# Tuning a minibinder against a YdaS family protein

The target was a YdaS family helix-turn-helix protein from Laribacter hongkongensis.

Target sequence: MTLAEYFKKHRGRRVPMAKAMGIDPVYLSQMSCGSKPVPVHRALQIADLTQGEVSVSELRSDLSWLEVKVDFAQAAGHTPRRSLPVAD

Starting minibinder: MSEKEKKFLIATIKGQTIAIQEFRHLVKKYDEDPDDAYELLTNEMLENYKEALERFKNDPKAREILKESFEESLKELKQMVKEVKEEQQ

Folding the sequences together gives this model.
């Protein structure tokens, strides 16, 4: 489904999703209504956060080749290293 | 593209999103200087980006989305630094 359809089906999820993404809710609304493009890294993130109800190809029609329907890869691969000072 | 290569590409791009989210954590929770956090995260993002470009050296489609994702991620991070500095005033 489209991201706009997703928010219509699941009322009240826009603000929590924007918080989880670390973005302004206005920016998320702009992507949802099509007034701003959806970058690749945000398309993947939204697809994950919606548990596939909004697919990558729905957000980016040029990226249908990139989808993984059963997602064993989302937690695998590159984990950002923390090279920063220890918090404690 | 094999499933293994697709998974590696996706993981690289997701790592950029994780780095962006980590910026807020470093600055807001640990009181890191936003410029220092930016430098640290972008150095890590750049190293991962270079590795991925080498792996996909013969795949223009993969290289194009890697470039888009990296450039857009850097742009977002630069904007976050600016916003945090304005909030500190």
């Amino acid at each position: 489904m489209t991201l706009a359809e997703y928010f219509k089906k699941h009322r009240g999820r826009r603000v929590p999703m924007a918080k989880a993404m670390g973005i302004d809710p206005v920016y998320l609304s702009q992507m949802s209504c099509g007034s701003k493009p959806v970058p690749v890294h945000r398309a993947l993130q939204i697809a994950d956060l919606t548990q596939g109800e909004v697919s990558v190809s729905e957000l980016r029609s040029d990226l249908s080749w990139l989808e993984v329907k059963v997602d064993f890869a989302q937690a695998a691969g590159h984990t950002p290293r923390r090279s920063l000072p220890v918090a404690d | 593209m094999s499933e293994k290569e697709k998974k590696f590409l996706i993981a690289t791009i997701k790592g950029q999103t994780i780095a962006i989210q980590e910026f807020r954590h470093l600055v807001k929770k640990y009181d890191e200087d936003p410029d220092d956090a930016y430098e640290l995260l972008t150095n890590e993002m750049l190293e991962n980006y270079k590795e991925a470009l080498e792996r996909f050296k013969n795949d223009p489609k993969a290289r194009e989305i890697l470039k888009e994702s990296f450039e857009e991620s850097l742009k977002e991070l630069k904007q976050m630094v600016k916003e945090v500095k304005e909030e500190q005033q």

The site combined hydrophobic target residues (Val40, Leu44, Trp65, Leu66) with polar and charged ones (His41, Arg42, Asp48, Arg60), and faced mainly the binder's first and third helices. Nothing here was measured; all structures and outcomes were computed. The starting minibinder served as the first lead.

## L9V/E22S/E44S/K61Y

L9V/E22S/E44S/K61Y yielded a binder predicted to grip the target less firmly than the current lead. In helix 1, Leu9 had packed against target Trp65 and Leu66, which the shorter valine only grazed. Ser44 reached target Leu84 and Tyr61 added hydrogen bonds, but the binder shifted. Lost hydrophobic packing may have outweighed those gains.

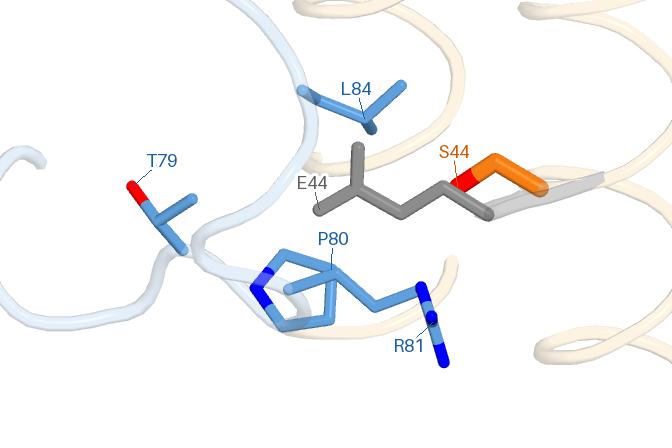
E44S near target Arg81 and Leu84, with the old side chain gray, the new one orange and target residues blue. Only one of the repeated predictions is pictured each time, with dashes for its possible hydrogen bonds; a bond that most other predictions lack is treated as absent in the text.

## E76I

E76I made predicted binding weaker. Glu76, in helix 3, had hydrogen-bonded to target His41 and formed a salt bridge with target Arg42. Isoleucine can do neither and hardly reached them, suggesting that this patch needed a polar partner.

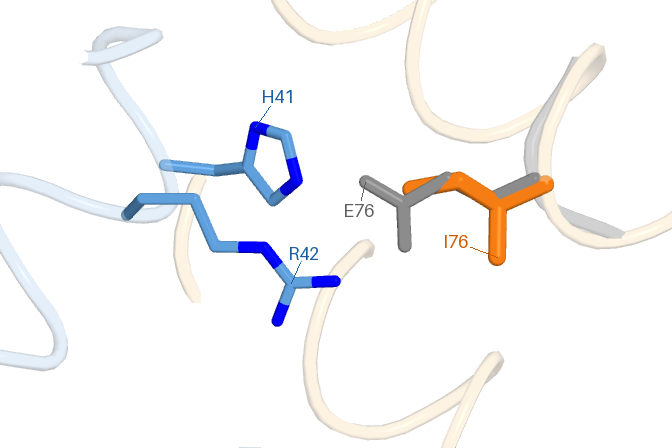
E76I beside target His41 and Arg42, with the old binder laid onto the new pose.

## K61R/I65V/V81L/V84I

With K61R/I65V/V81L/V84I, the modelled binder was tighter than the current lead and replaced it. All these substitutions lay in helix 3. Arg61 packed on target Trp65 as lysine had, while Val65 kept that contact but lost isoleucine's reach to target Val40 and Leu66. Leu81 and Ile84 made no lasting contact. The pose moved, but the contacts did not explain the gain or single out a substitution.

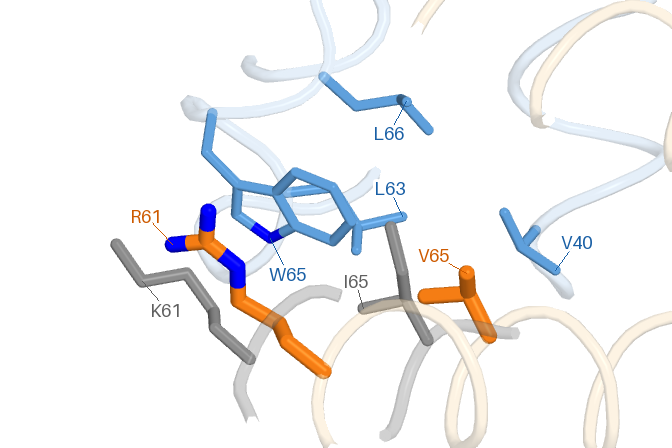
I65V and K61R near target Val40, Trp65 and Leu66.

## L9V/I13F/I18L/A19L

Computationally, the binder carrying L9V/I13F/I18L/A19L bound far less favorably than the current lead. No reliable pose emerged, so its contacts were unknown. Leu9 had rested on target Trp65 and Leu66, and Ile13 on target Val40, His41 and Leu44. Shrinking one while enlarging the other may have spoiled the fit.

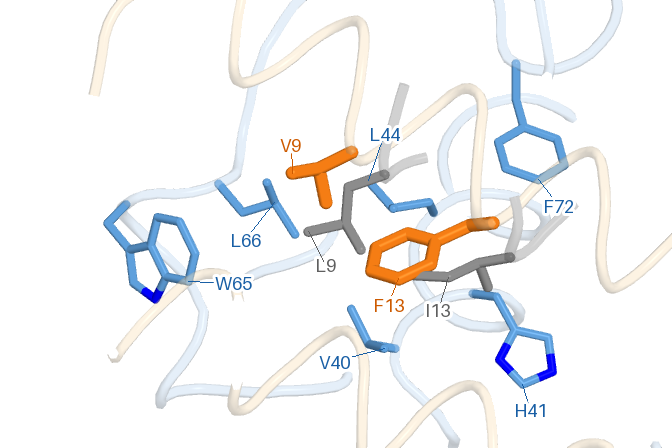
I13F and L9V with target Val40, His41, Leu44, Trp65 and Leu66.

## K7A/R24V/N48R/E68F

Against the current lead, K7A/R24V/N48R/E68F likely lost on predicted binding. Of the replaced residues, only Glu68 in helix 3 had steadily engaged the target, packing on its Val40, hydrogen-bonding to that residue's backbone and pairing with its Arg60. Phenylalanine kept none of this, making it the plausible cause.

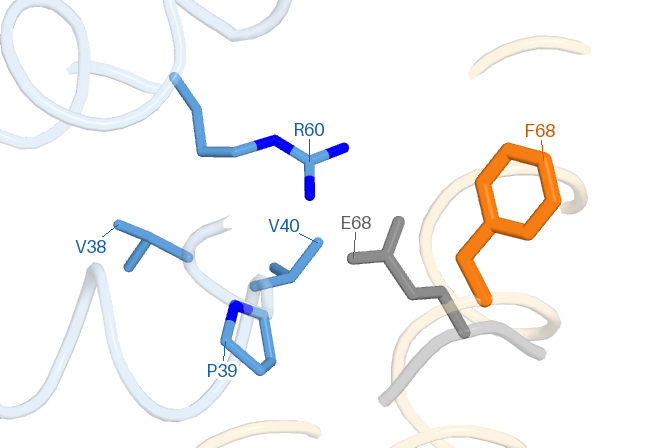
E68F near target Val40 and Arg60.

## E72D

E72D yielded a binder expected to grip more firmly, and it became the current lead. In helix 3, aspartate packed on target Pro39 as glutamate had, keeping the charge on a shorter side chain. The binder shifted, and Glu68 lost its hydrogen bond to the backbone of target Val40. The contacts left the improvement unexplained.

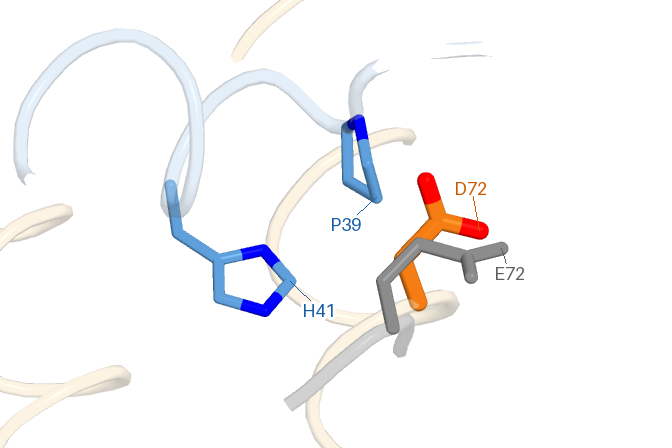
E72D beside target Pro39 and His41.

## D72R

D72R made modelled binding weaker than the current lead's. Arginine kept the packing on target Pro39 and extended to target His41, so extra contact was not enough. A long, positive side chain may have been ill suited to the neighborhood of target Arg42.

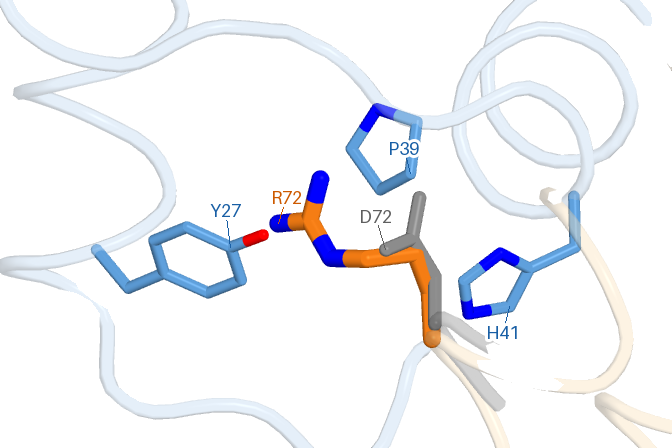
D72R near target Tyr27, Pro39 and His41.

## I13V/I18Y/I20T/E44D

With I13V/I18Y/I20T/E44D, the predicted binder was much looser than the current lead. Val13 still touched target His41 and Leu44 but no longer reached target Val40. Thr20 lost a faint contact, while Tyr18 gained packing on target His78. Poorer filling at position 13 may have contributed, though it was not tested alone.

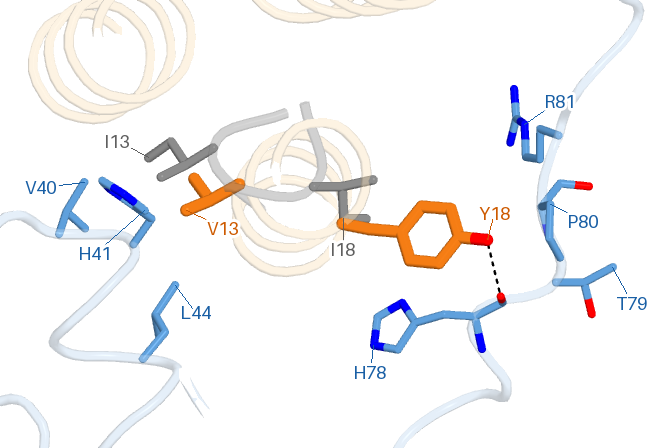
I13V and I18Y near target Val40, His41, Leu44 and His78.

## D31G

Computationally, the binder carrying D31G bound comparably to the current lead, which was retained. Neither aspartate nor glycine at this loop position steadily touched the target, consistent with the neutral result despite a shifted pose.

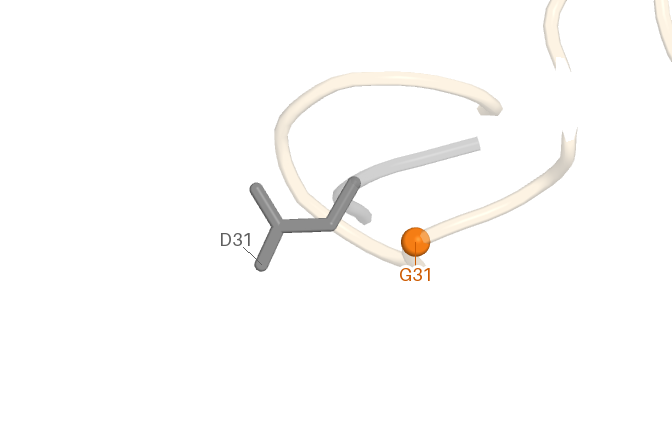
D31G, with no target residue close enough to be drawn.

## A11F

Against the current lead, A11F likely tied on predicted binding and was not kept. Although in helix 1, neither Ala11 nor Phe11 held a target contact, so the added ring apparently found nothing useful to pack against.

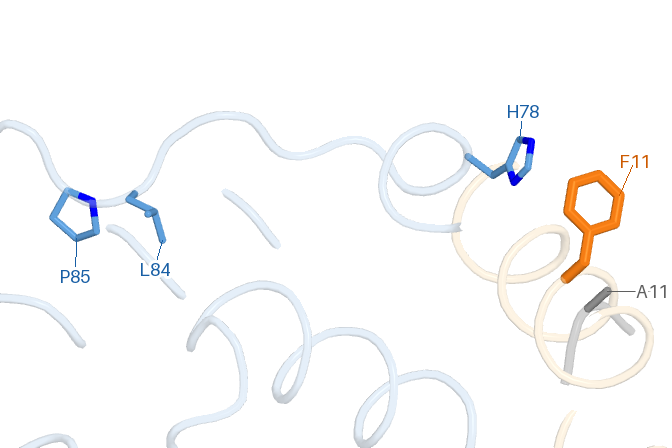
A11F with target His78, Leu84 and Pro85.

## K14L/I18K/D31G/E44K

K14L/I18K/D31G/E44K yielded a binder predicted to grip about as firmly as the current lead, which stayed. Lys14, in helix 1, had packed on target Leu44 and formed a salt bridge with target Asp48. Leucine gave up the bridge but packed on target Leu44, Gln45 and Asp48, perhaps compensating. The other substituted positions stayed off the interface.

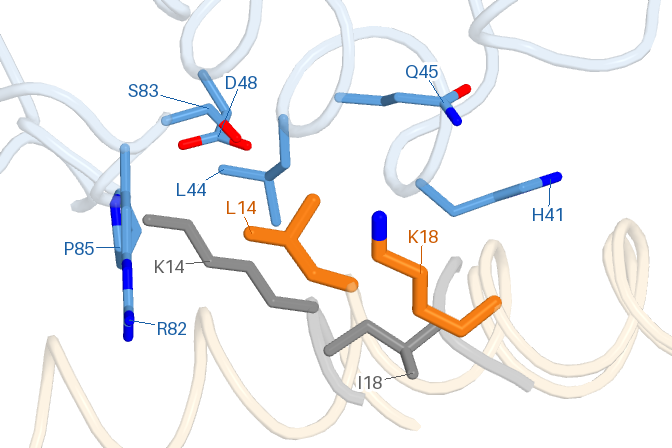
K14L and I18K near target Leu44, Gln45 and Asp48.

## L41W/R61F/A62L/E76P

L41W/R61F/A62L/E76P made predicted binding far weaker than the current lead's. The design had no trustworthy pose to inspect. Proline removed the carboxylate that had engaged target His41 and Arg42, and could also have distorted helix 3. Added bulk at binder positions 61 and 62, beside target Trp65, was another possible cause.

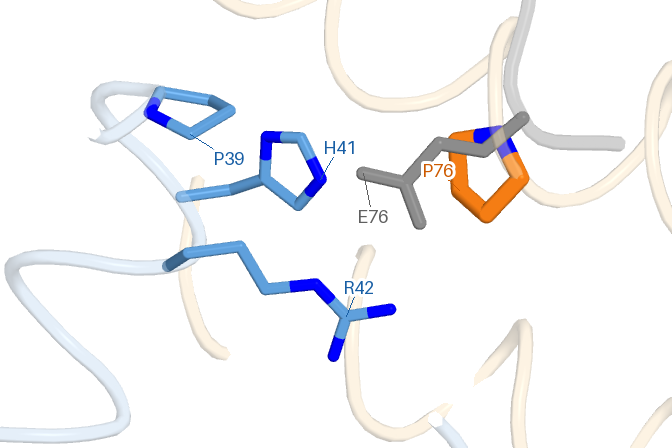
E76P near target Pro39, His41 and Arg42, with the variant laid onto the earlier design's pose.

## K14R/E44Q/R61N/E76I

With K14R/E44Q/R61N/E76I, the modelled binder was looser than the current lead. Arg14 kept the salt bridge to target Asp48 but lost the packing on target Leu44, while Asn61 still rested on target Trp65. Ile76 again only brushed target His41 and Arg42, and its earlier result alone made it the main suspect.

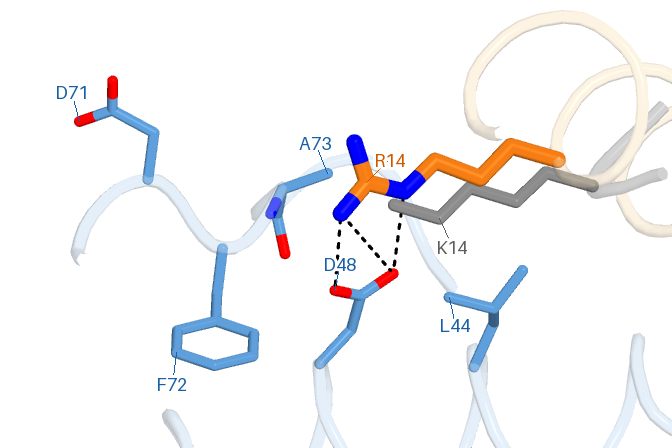
K14R beside target Leu44 and Asp48.

## K6H

Computationally, the binder carrying K6H bound much like the current lead and did not replace it. In helix 1, histidine kept lysine's packing on target Leu66 but lost its contact with target Val68 and its hydrogen bond to the backbone of target Glu67. Those interactions appeared dispensable.

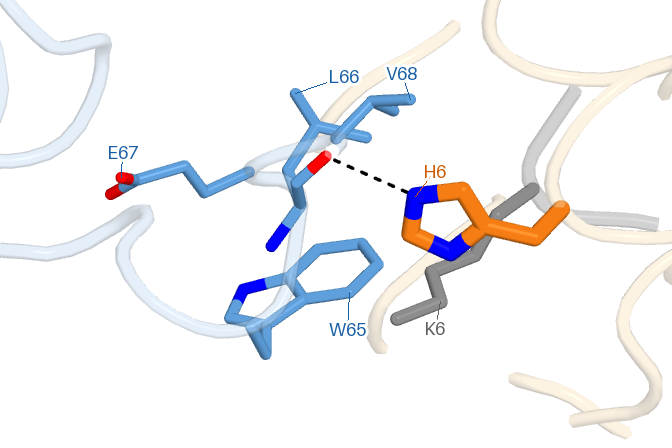
K6H beside target Leu66, Glu67 and Val68.

## E76M

Against the current lead, E76M likely lost by a wide margin on predicted binding. Methionine, flexible but uncharged, only skimmed target Ile23 and Arg42. Binder Asp72 took over hydrogen bonding to target His41, yet the salt bridge to target Arg42 was gone, pointing to the importance of charge.

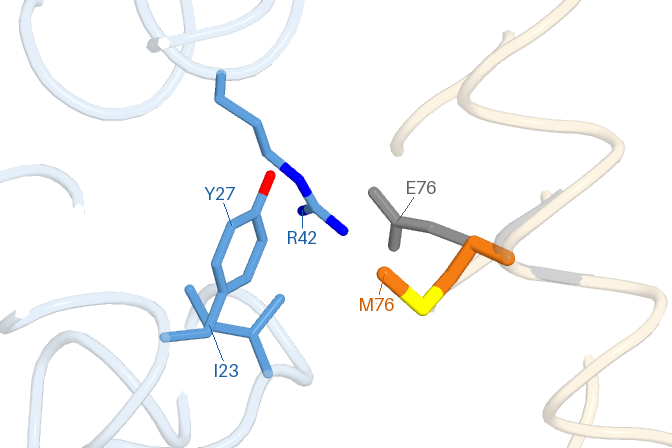
E76M near target Ile23 and Arg42, with the old binder laid onto the new pose.

## A19T/E44N/R61Y/E76S

A19T/E44N/R61Y/E76S yielded a binder expected to grip far less firmly than the current lead. Ser76 hydrogen-bonded to target Arg42, Asn44 to the backbone of target Ser83, and Tyr61 packed on target Trp65. Binder Ile13, however, slipped off target Val40. A neutral hydrogen bond seemingly could not replace glutamate's salt bridge, though the other substitutions may have shared the blame.

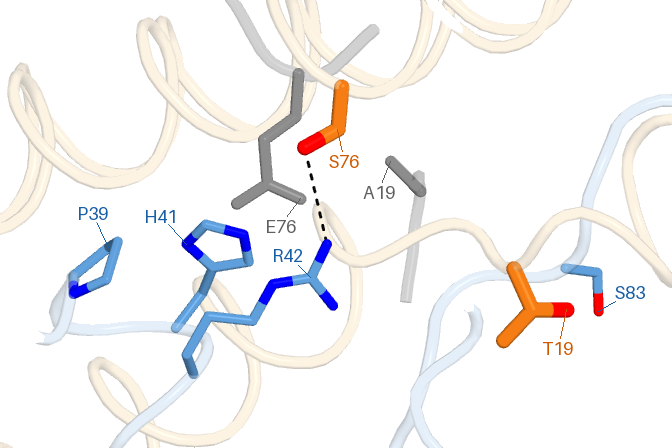
E76S and A19T near target His41, Arg42 and Ser83.

## What the predictions favor

The best design carried K61R/I65V/E72D/V81L/V84I and was predicted to bind far better than the starting minibinder, with a confidently modelled interface.

Final sequence: MSEKEKKFLIATIKGQTIAIQEFRHLVKKYDEDPDDAYELLTNEMLENYKEALERFKNDPRAREVLKESFEDSLKELKQMLKEIKEEQQ

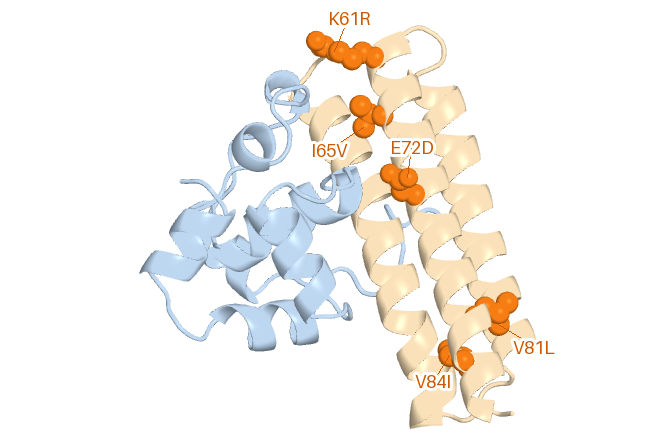
The final complex, with the target pale blue, the binder pale orange and side chains that differ from the start as orange spheres.

The predictions favored a hydrophobic center. Binder Leu9, Ile10 and Ile13 covered target Val40, Leu44, Trp65 and Leu66, while binder Arg61 and Val65 also packed on that tryptophan. Designs that resized Leu9 or Ile13 fared worse, though always alongside other substitutions.

Along helix 3, the predictions favored acidic side chains: Glu68 for target Arg60, the short Asp72 against target Pro39 and, most clearly, Glu76 for target His41 and Arg42. Binder positions 6, 11, 14 and 31 tolerated the substitutions in the tied designs. The changes to avoid were uncharged residues at binder position 76, arginine at 72 and probably an aromatic ring at 68.